A tryptophan on a helix near the end of the target chain is the most distinctive feature of this binding site. Around it lie leucines, an isoleucine and a valine, edged by asparagine, glutamine, serine and histidine, so a binder meets both a greasy surface and a polar rim. The target is the GSKIP domain-containing protein from Ogataea, and the binder is a minibinder of 88 residues.

Target sequence: MDQYYELQQVTREYDEGSFFSKIEVDKNELQIDLTTLECEHYIVKVCENGWYTNTSTQYFPTFESLANHISPRFQQQWLIRVNEKLHAI

Starting binder sequence: MSVDELLKEIKERLLKIMEKLIKENKKSPKGKFLRKLYKRLKKADPDDLKEIIIAVVFILFGIDLSDEEYYDYDFGQVFVRKKLKKLQ

The two are predicted to dock like this:
């Protein structure tokens, strides 16, 4: 399993500003330090069971499903992005 | 646009895309899988619609549908199995 690679890919897709106040990979702890647009702080990790946070025992199959669950503003921005992409097809 | 309006519009567009893909993949494991996914999306309760849309978007655009490994699995199992494969 390449946890660091998966963490890096997510942070490249969802840069700060539009989706999060802050998103940063911690290579030493193998985690994402995440501040949502709601100003909530989460520690996000990934394992073979999926994505999870320090505040939940629930595993999510994708980072996007986790982010949609914890951040209503991420949900809205993500849905806007999806809708725009679907209209371009 | 509200979240509810976005979900409704996205659902309608995804269903149209899936109808085309199903037509293009008749009598195949991919087509059978897409029909199962289509029915789940079309019959989604409002309470479940968001999570079903996230799953469908991930399946249609985030994974390689030429990989037949996941066609025989339930909706939830498709996510779990593909996730484990990518992490290795």
């Amino acid at each position: 399993m390449d946890q660091y690679y998966e963490l890096q890919q997510v942070t490249r897709e969802y840069d700060e500003g539009s989706f999060f106040s802050k998103i940063e990979v911690d290579k030493n702890e193998l985690q994402i330090d995440l501040t949502t647009l709601e100003c909530e702080h989460y520690i996000v990790k990934v394992c073979e069971n999926g994505w999870y946070t320090n505040t939940s025992t629930q595993y999510f199959p994708t980072f996007e499903s986790l982010a949609n669950h914890i951040s209503p503003r991420f949900q809205q921005q993500w849905l806007i992005r999806v809708n725009e992409k679907l209209h371009a097809i | 646009m509200s979240v509810d309006e976005l979900l409704k519009e996205i659902k309608e567009r995804l269903l149209k895309i899936m109808e085309k893909l199903i037509k293009e993949n008749k009598k195949s494991p991919k087509g059978k899988f897409l029909r199962k996914l289509y029915k789940r999306l079309k019959k989604a309760d409002p309470d479940d619609l968001k999570e079903i849309i996230i799953a469908v978007v991930f399946i249609l655009f985030g994974i390689d549908l030429s990989d037949e490994e996941y066609y025989d699995y339930d909706f939830g199992q498709v996510f779990v199995r593909k996730k484990l494969k990518k992490l290795q």

The tryptophan is Trp78 of the target. In the starting design, Ile54 and Val57 on the binder's helix 3 packed against it. Helix 1 of the binder ran along target residues Leu79, Ile80, Val82, Asn83, Leu86 and His87, while helix 4 lay near Pro61 and Thr62 and reached out to Glu48, Gly50 and Trp51. The effect of each sequence change was judged from how a structure prediction model rated the interface; the structures were predicted as well, and nothing was measured. All substitutions were in the binder. Each trial was compared with the current lead, which was replaced only when a variant was predicted to be better.

The first trial made the substitution L87I near the end of helix 4. It was predicted to be neutral, and the starting design remained the current lead. Leu87 had packed on the target's Met1, Glu6 and Val46, with a backbone-to-backbone hydrogen bond to Asp2. The predicted pose shifted, leaving Ile87 in slight contact with Glu13, Val82 and Lys85. The two side chains are equally large and nonpolar, which may be why so little changed overall.

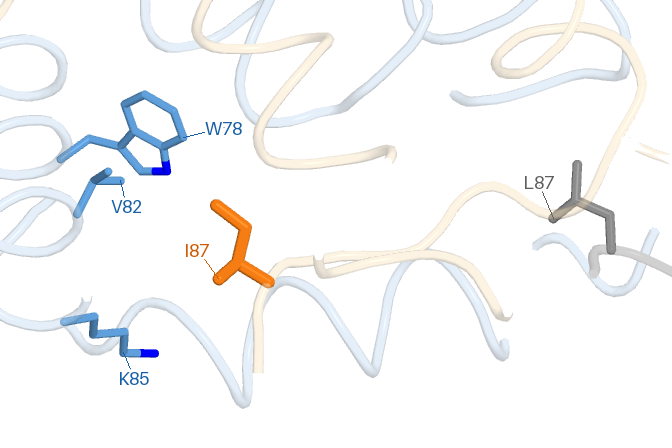
L87I, with the old binder laid onto the new pose: old side chain gray, new one orange, and target residues Trp78, Val82 and Lys85 blue. Only one of the repeated predictions is pictured each time, with dashes for its possible hydrogen bonds; the text counts only contacts that most of the models share.

The next trial was F58Q, on helix 3. Predicted binding was about as strong as the current lead's, so the lead stood. Phe58 had packed on the target's Thr62; Gln58 still did, and added a hydrogen bond to it. The pose shifted, and binder residues Ile54, Leu84 and Leu87 lost contacts with Ser65, Glu48 and Met1 respectively. The polar bond to threonine probably made up for the lost aromatic ring.

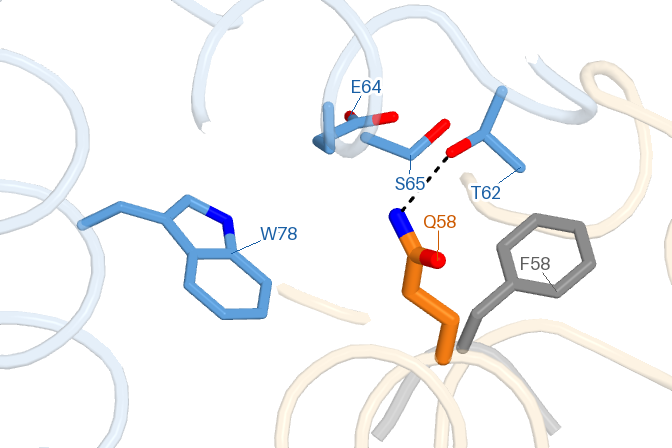
F58Q, with target residues Thr62, Glu64, Ser65 and Trp78.

K83L followed, on helix 4. It was predicted to be strongly deleterious, and was not carried forward. Lys83 had packed on the target's Gly50, Trp51 and Pro61. With Leu83 the model could not settle on a binding pose, so no new contacts can be read. The substitution removed a positive charge, which may have mattered, though the old contacts alone don't prove it.

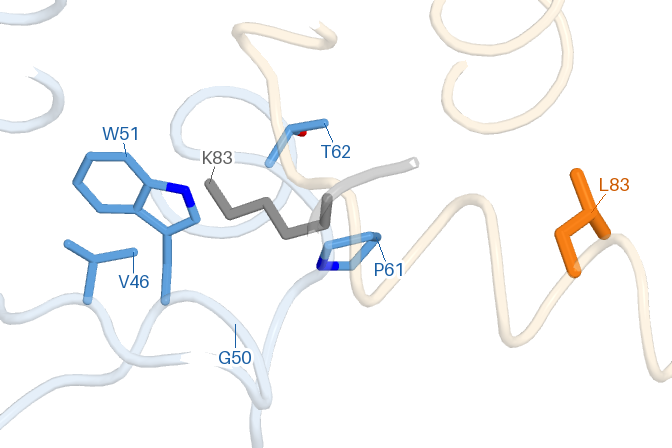
K83L, with the variant laid onto the earlier design's pose, near target residues Val46, Gly50, Trp51, Pro61 and Thr62.

Three substitutions came together in the following trial: I10T and L14R on helix 1, and L84V on helix 4. The variant was expected to be a far weaker binder than the current lead. Ile10 had packed on the target's Leu79, Val82, Asn83 and Leu86, Leu14 on Leu86, and Leu84 on Glu48. No reliable pose emerged afterwards. A more polar threonine and a charged arginine probably suit the leucine-rich surface poorly, but the trial cannot divide the blame among the three.

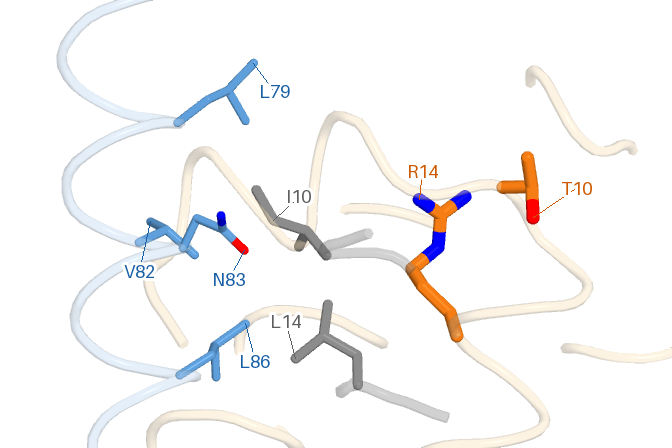
I10T and L14R, with the variant laid onto the earlier design's pose, near target residues Leu79, Val82, Asn83 and Leu86.

L84A was then tried alone on helix 4. It was predicted to be beneficial, and became the current lead. Leu84 had packed on the target's Glu48, whereas Ala84 made no steady contact. The pose shifted: the binder's Glu51 gained a hydrogen bond to Ser65 and Ile54 packed on Glu64, while Leu87 let go of Met1 and Glu6. A nonpolar leucine is a poor partner for a charged glutamate, so giving up that contact may have cost little.

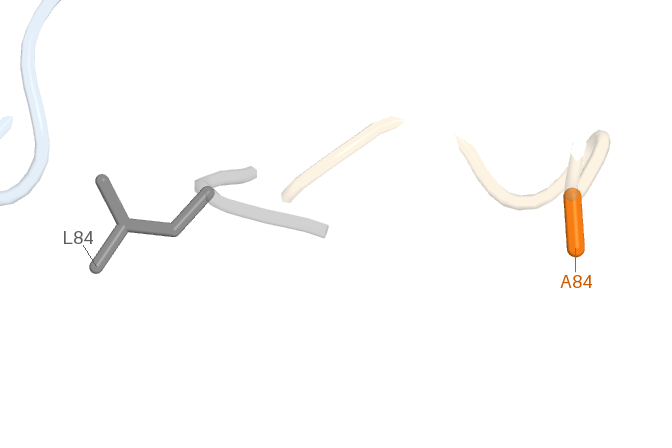
L84A, with the old binder laid onto the new pose; no target residue is close enough to be drawn.

Against this new lead, a trial combined V3S and L6I on helix 1 with F75V on helix 4. The set was predicted to be strongly deleterious. In the lead, Val3 made only slight contact with the target's Gln75 and Leu79, and Phe75 with Pro61, while Leu6 packed on Leu79, Ile80 and Asn83. The variant gave no dependable pose. Two of the substitutions cut nonpolar bulk, which may have contributed, but no single one can be held responsible.

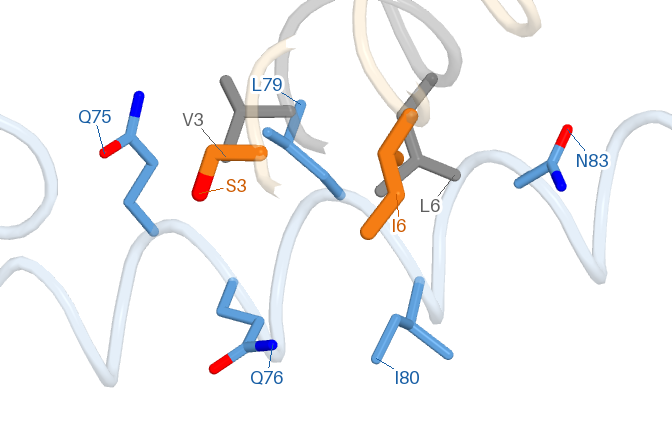
V3S and L6I, with target residues Gln75, Gln76, Leu79, Ile80 and Asn83.

L6M revisited position 6 by itself. Predicted binding was essentially unchanged, and the lead stayed in place. Met6 kept its packing on the target's Leu79 but lost Ile80 and Asn83. Elsewhere, the binder's Glu9 lost Asn83 and His87, and Lys50 lost Gln75. Methionine is also nonpolar and of similar size, which probably let it stand in for leucine.

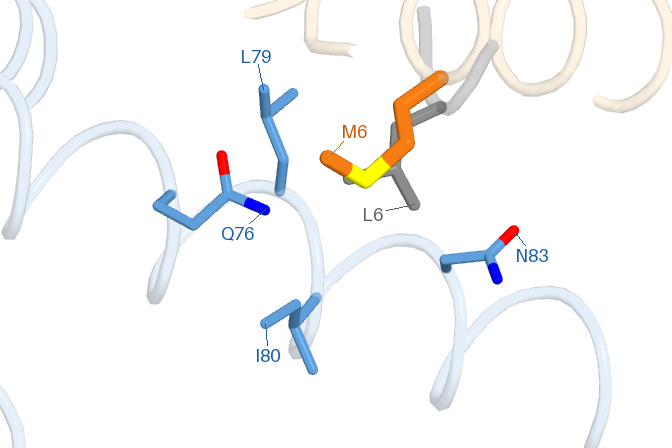
L6M, with target residues Gln76, Leu79, Ile80 and Asn83.

L60I, on helix 3, was predicted to be deleterious, and the lead was kept. Neither Leu60 nor Ile60 held a steady contact with the target. The pose shifted: the binder's Phe58 gained Glu64 and Val80 gained Pro61, while the hydrogen bond from Glu51 to Ser65 disappeared. These contacts do not settle why the design fared worse.

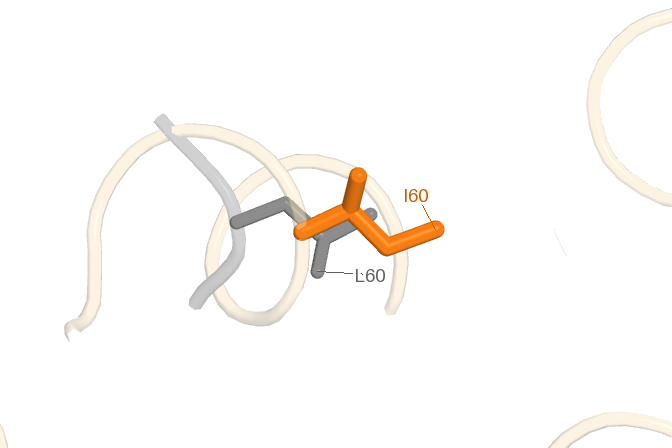
L60I; no target residue is close enough to be drawn.

K83I returned to position 83, and the variant was expected to be a weaker binder than the current lead. In that lead, Lys83 packed on the target's Tyr5; Ile83 had no steady contact. The pose shifted, and Glu51 again lost its hydrogen bond to Ser65. As with leucine here, the positive charge was gone, a plausible shared reason for the decline.

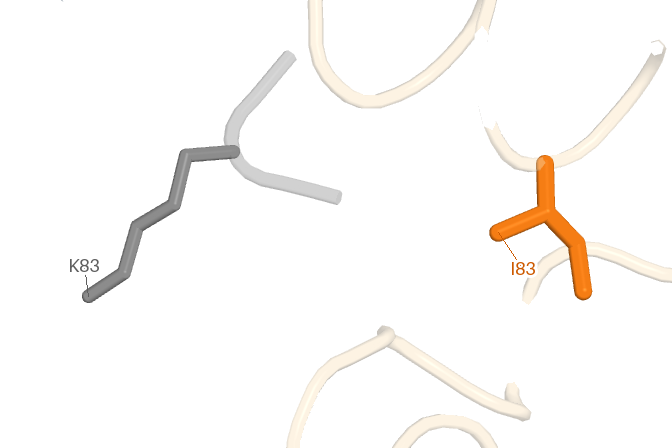
K83I, with the old binder laid onto the new pose; no target residue is close enough to be drawn.

I17V was the next substitution, on helix 1. It was predicted to be neutral, leaving the lead as it was. Ile17 had lightly touched the target's Leu86 and Ile89, and Val17 lightly touched only Leu86. The binder's Leu6 also lost Ile80. Valine is only slightly smaller and just as nonpolar, which fits the small effect.

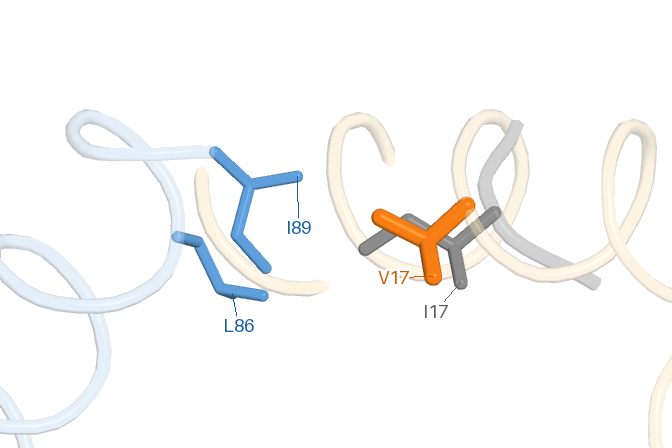
I17V, with target residues Leu86 and Ile89.

Another trial joined E12K on helix 1, K50I on helix 3 and Q88N in the final loop. Together they were predicted to be beneficial, and all three were carried into a new current lead. Lys50 had packed on the target's Gln75; Ile50 packed on Asn68 and Leu79 instead. Positions 12 and 88 had no steady target contact before or after. The binder's Glu9 lost its packing on Asn83 and its hydrogen bond to His87. Nonpolar isoleucine plausibly suits Leu79 better than charged lysine would, but K50I was never tested alone.

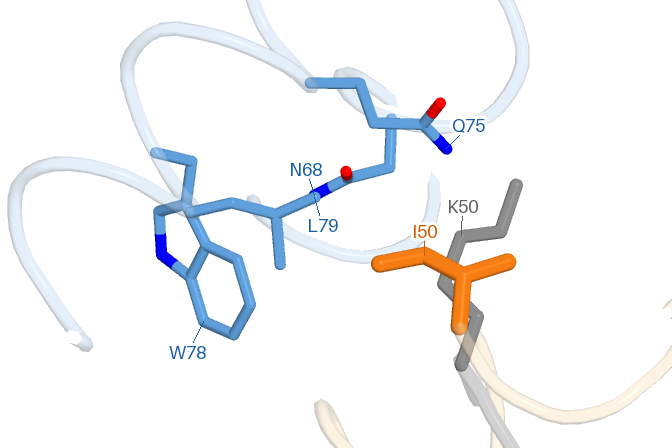
K50I, with target residues Asn68, Gln75, Trp78 and Leu79.

L14A on helix 1, E51K on helix 3 and L87A on helix 4 were then combined. Predicted binding was neither clearly stronger nor weaker, so none was kept. Packing on the target's Leu86 shrank to a slight contact at Ala14, Lys51 lost the hydrogen bond Glu51 had made to Ser65, and position 87 touched nothing steadily either way. Ile54 lost Asn68. Meanwhile the side chain of the binder's Arg13 exchanged its hydrogen bond to His87 for bonds to the backbone of Leu86 and Ile89, and Ile17 packed on Leu86. These gains may have offset the losses.

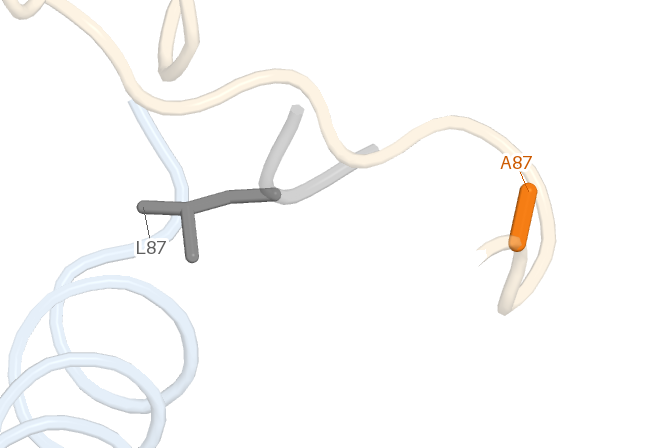
L87A, with the old binder laid onto the new pose; no target residue is close enough to be drawn.

L6P put proline at position 6 of helix 1. It was predicted to be strongly deleterious, and the lead was retained. Leu6 had packed on the target's Leu79, Ile80 and Asn83, but Pro6 only grazed Leu79. The binder's Ile50 also lost Leu79, and a new salt bridge from Arg81 to Glu64 did not compensate. Proline is smaller than leucine and usually fits poorly within a helix, a likely reason for the drop.

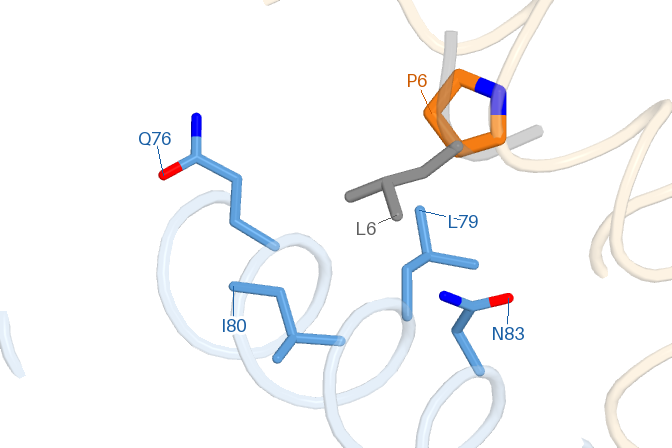
L6P, with target residues Gln76, Leu79, Ile80 and Asn83.

E9M, also on helix 1, was predicted to be neutral and was left out of the lead. Glu9 had made only slight contact with the target's Asn83 and His87, and Met9 kept a slight contact with Asn83. With so little contact at stake, losing the charge apparently mattered little.

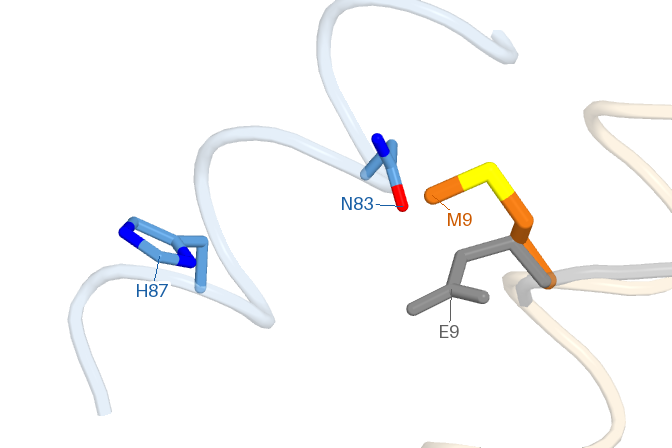
E9M, with target residues Asn83 and His87.

I54L and F58W on helix 3 were tried together with L87M on helix 4. Predicted binding was weaker than the current lead's. Leu54 kept the target's Glu64, Asn68 and Trp78 and added Ser65, but Trp58 only brushed Thr62, where Phe58 had packed. Position 87 still had no steady contact. The pose shifted, with Glu9 gaining a hydrogen bond to His87 and Glu51 losing its bond to Ser65. Tryptophan's extra bulk may have been awkward beside Thr62, though the trial does not isolate it.

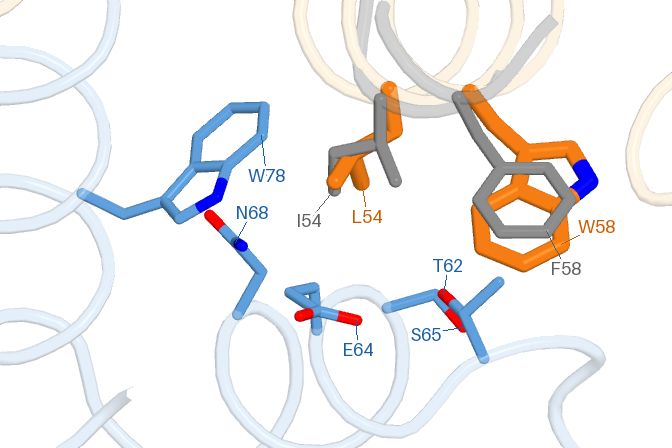
I54L and F58W, with target residues Thr62, Glu64, Ser65, Asn68 and Trp78.

A further trial grouped E9I and L14I on helix 1 with F79T on helix 4. The result was predicted to be neutral, and the lead did not change. Ile9 kept a slight contact with the target's Asn83, and Ile14 still packed on Leu86, but Thr79 lost the contact Phe79 had made with Thr62. The backbone of the binder's Met1 gained a hydrogen bond to Gln76, Ile54 exchanged Asn68 for Ser65, and Phe61 packed on Lys85. These new contacts may have balanced the loss at position 79.

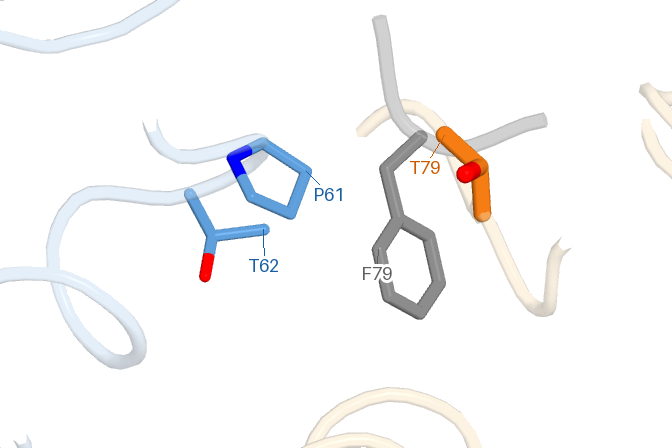
F79T, with target residues Pro61 and Thr62.

A84D replaced the alanine introduced earlier on helix 4. It was predicted to be neutral, so Ala84 remained. Alanine had no steady target contact, and Asp84 made only a slight one with the target's Tyr5. So small a change in contact is consistent with the unchanged prediction.

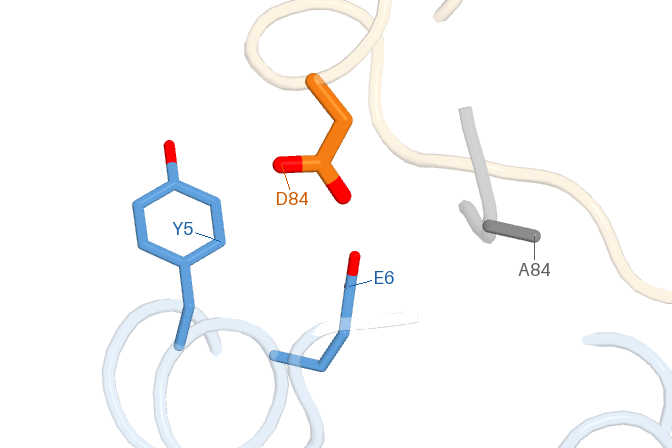
A84D, with the old binder laid onto the new pose, near target residues Tyr5 and Glu6.

The best design overall was therefore the one carrying L84A, E12K, K50I and Q88N, predicted to be a plainly stronger binder than the start.

Final binder sequence: MSVDELLKEIKKRLLKIMEKLIKENKKSPKGKFLRKLYKRLKKADPDDLIEIIIAVVFILFGIDLSDEEYYDYDFGQVFVRKKAKKLN

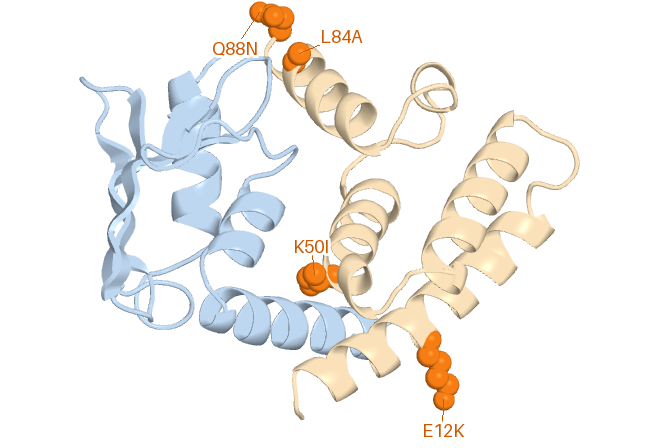
The whole final complex, with the target pale blue, the binder pale orange, and the side chains that differ from the start shown as orange spheres.

For this target, the predictions favor a nonpolar stripe on helix 1 facing Leu79, Ile80, Val82, Asn83 and Leu86. Position 6 needs a flexible nonpolar side chain: leucine and methionine served about equally, while proline was strongly disfavored. Ile10 has the broadest contacts on this stripe and is best kept, although its threonine replacement was tested only alongside other changes. Position 14 accepted alanine or isoleucine within neutral combinations; arginine appeared only in a set that failed. Arg13 adds a polar contact at the edge, with a hydrogen bond to His87.

On helix 3, nonpolar residues at 53, 54 and 57 cover Trp78, and isoleucine at 50 appears to extend that surface to Leu79, with the doubt that it arrived with two other substitutions. Position 58 meets Thr62 and tolerated either phenylalanine or glutamine, while tryptophan came with a weaker prediction in a combined trial. Leu60 is worth keeping even without a steady target contact.

On helix 4, the predictions favor lysine at 83, since both leucine and isoleucine were disfavored, and a small residue at 84, where alanine improved on leucine and aspartate did no harm. Positions 9 and 17 tolerated the single changes tried. The main things to avoid are proline in helix 1, greasy replacements for Lys83, and, more tentatively, polar or charged side chains facing the leucine-rich surface.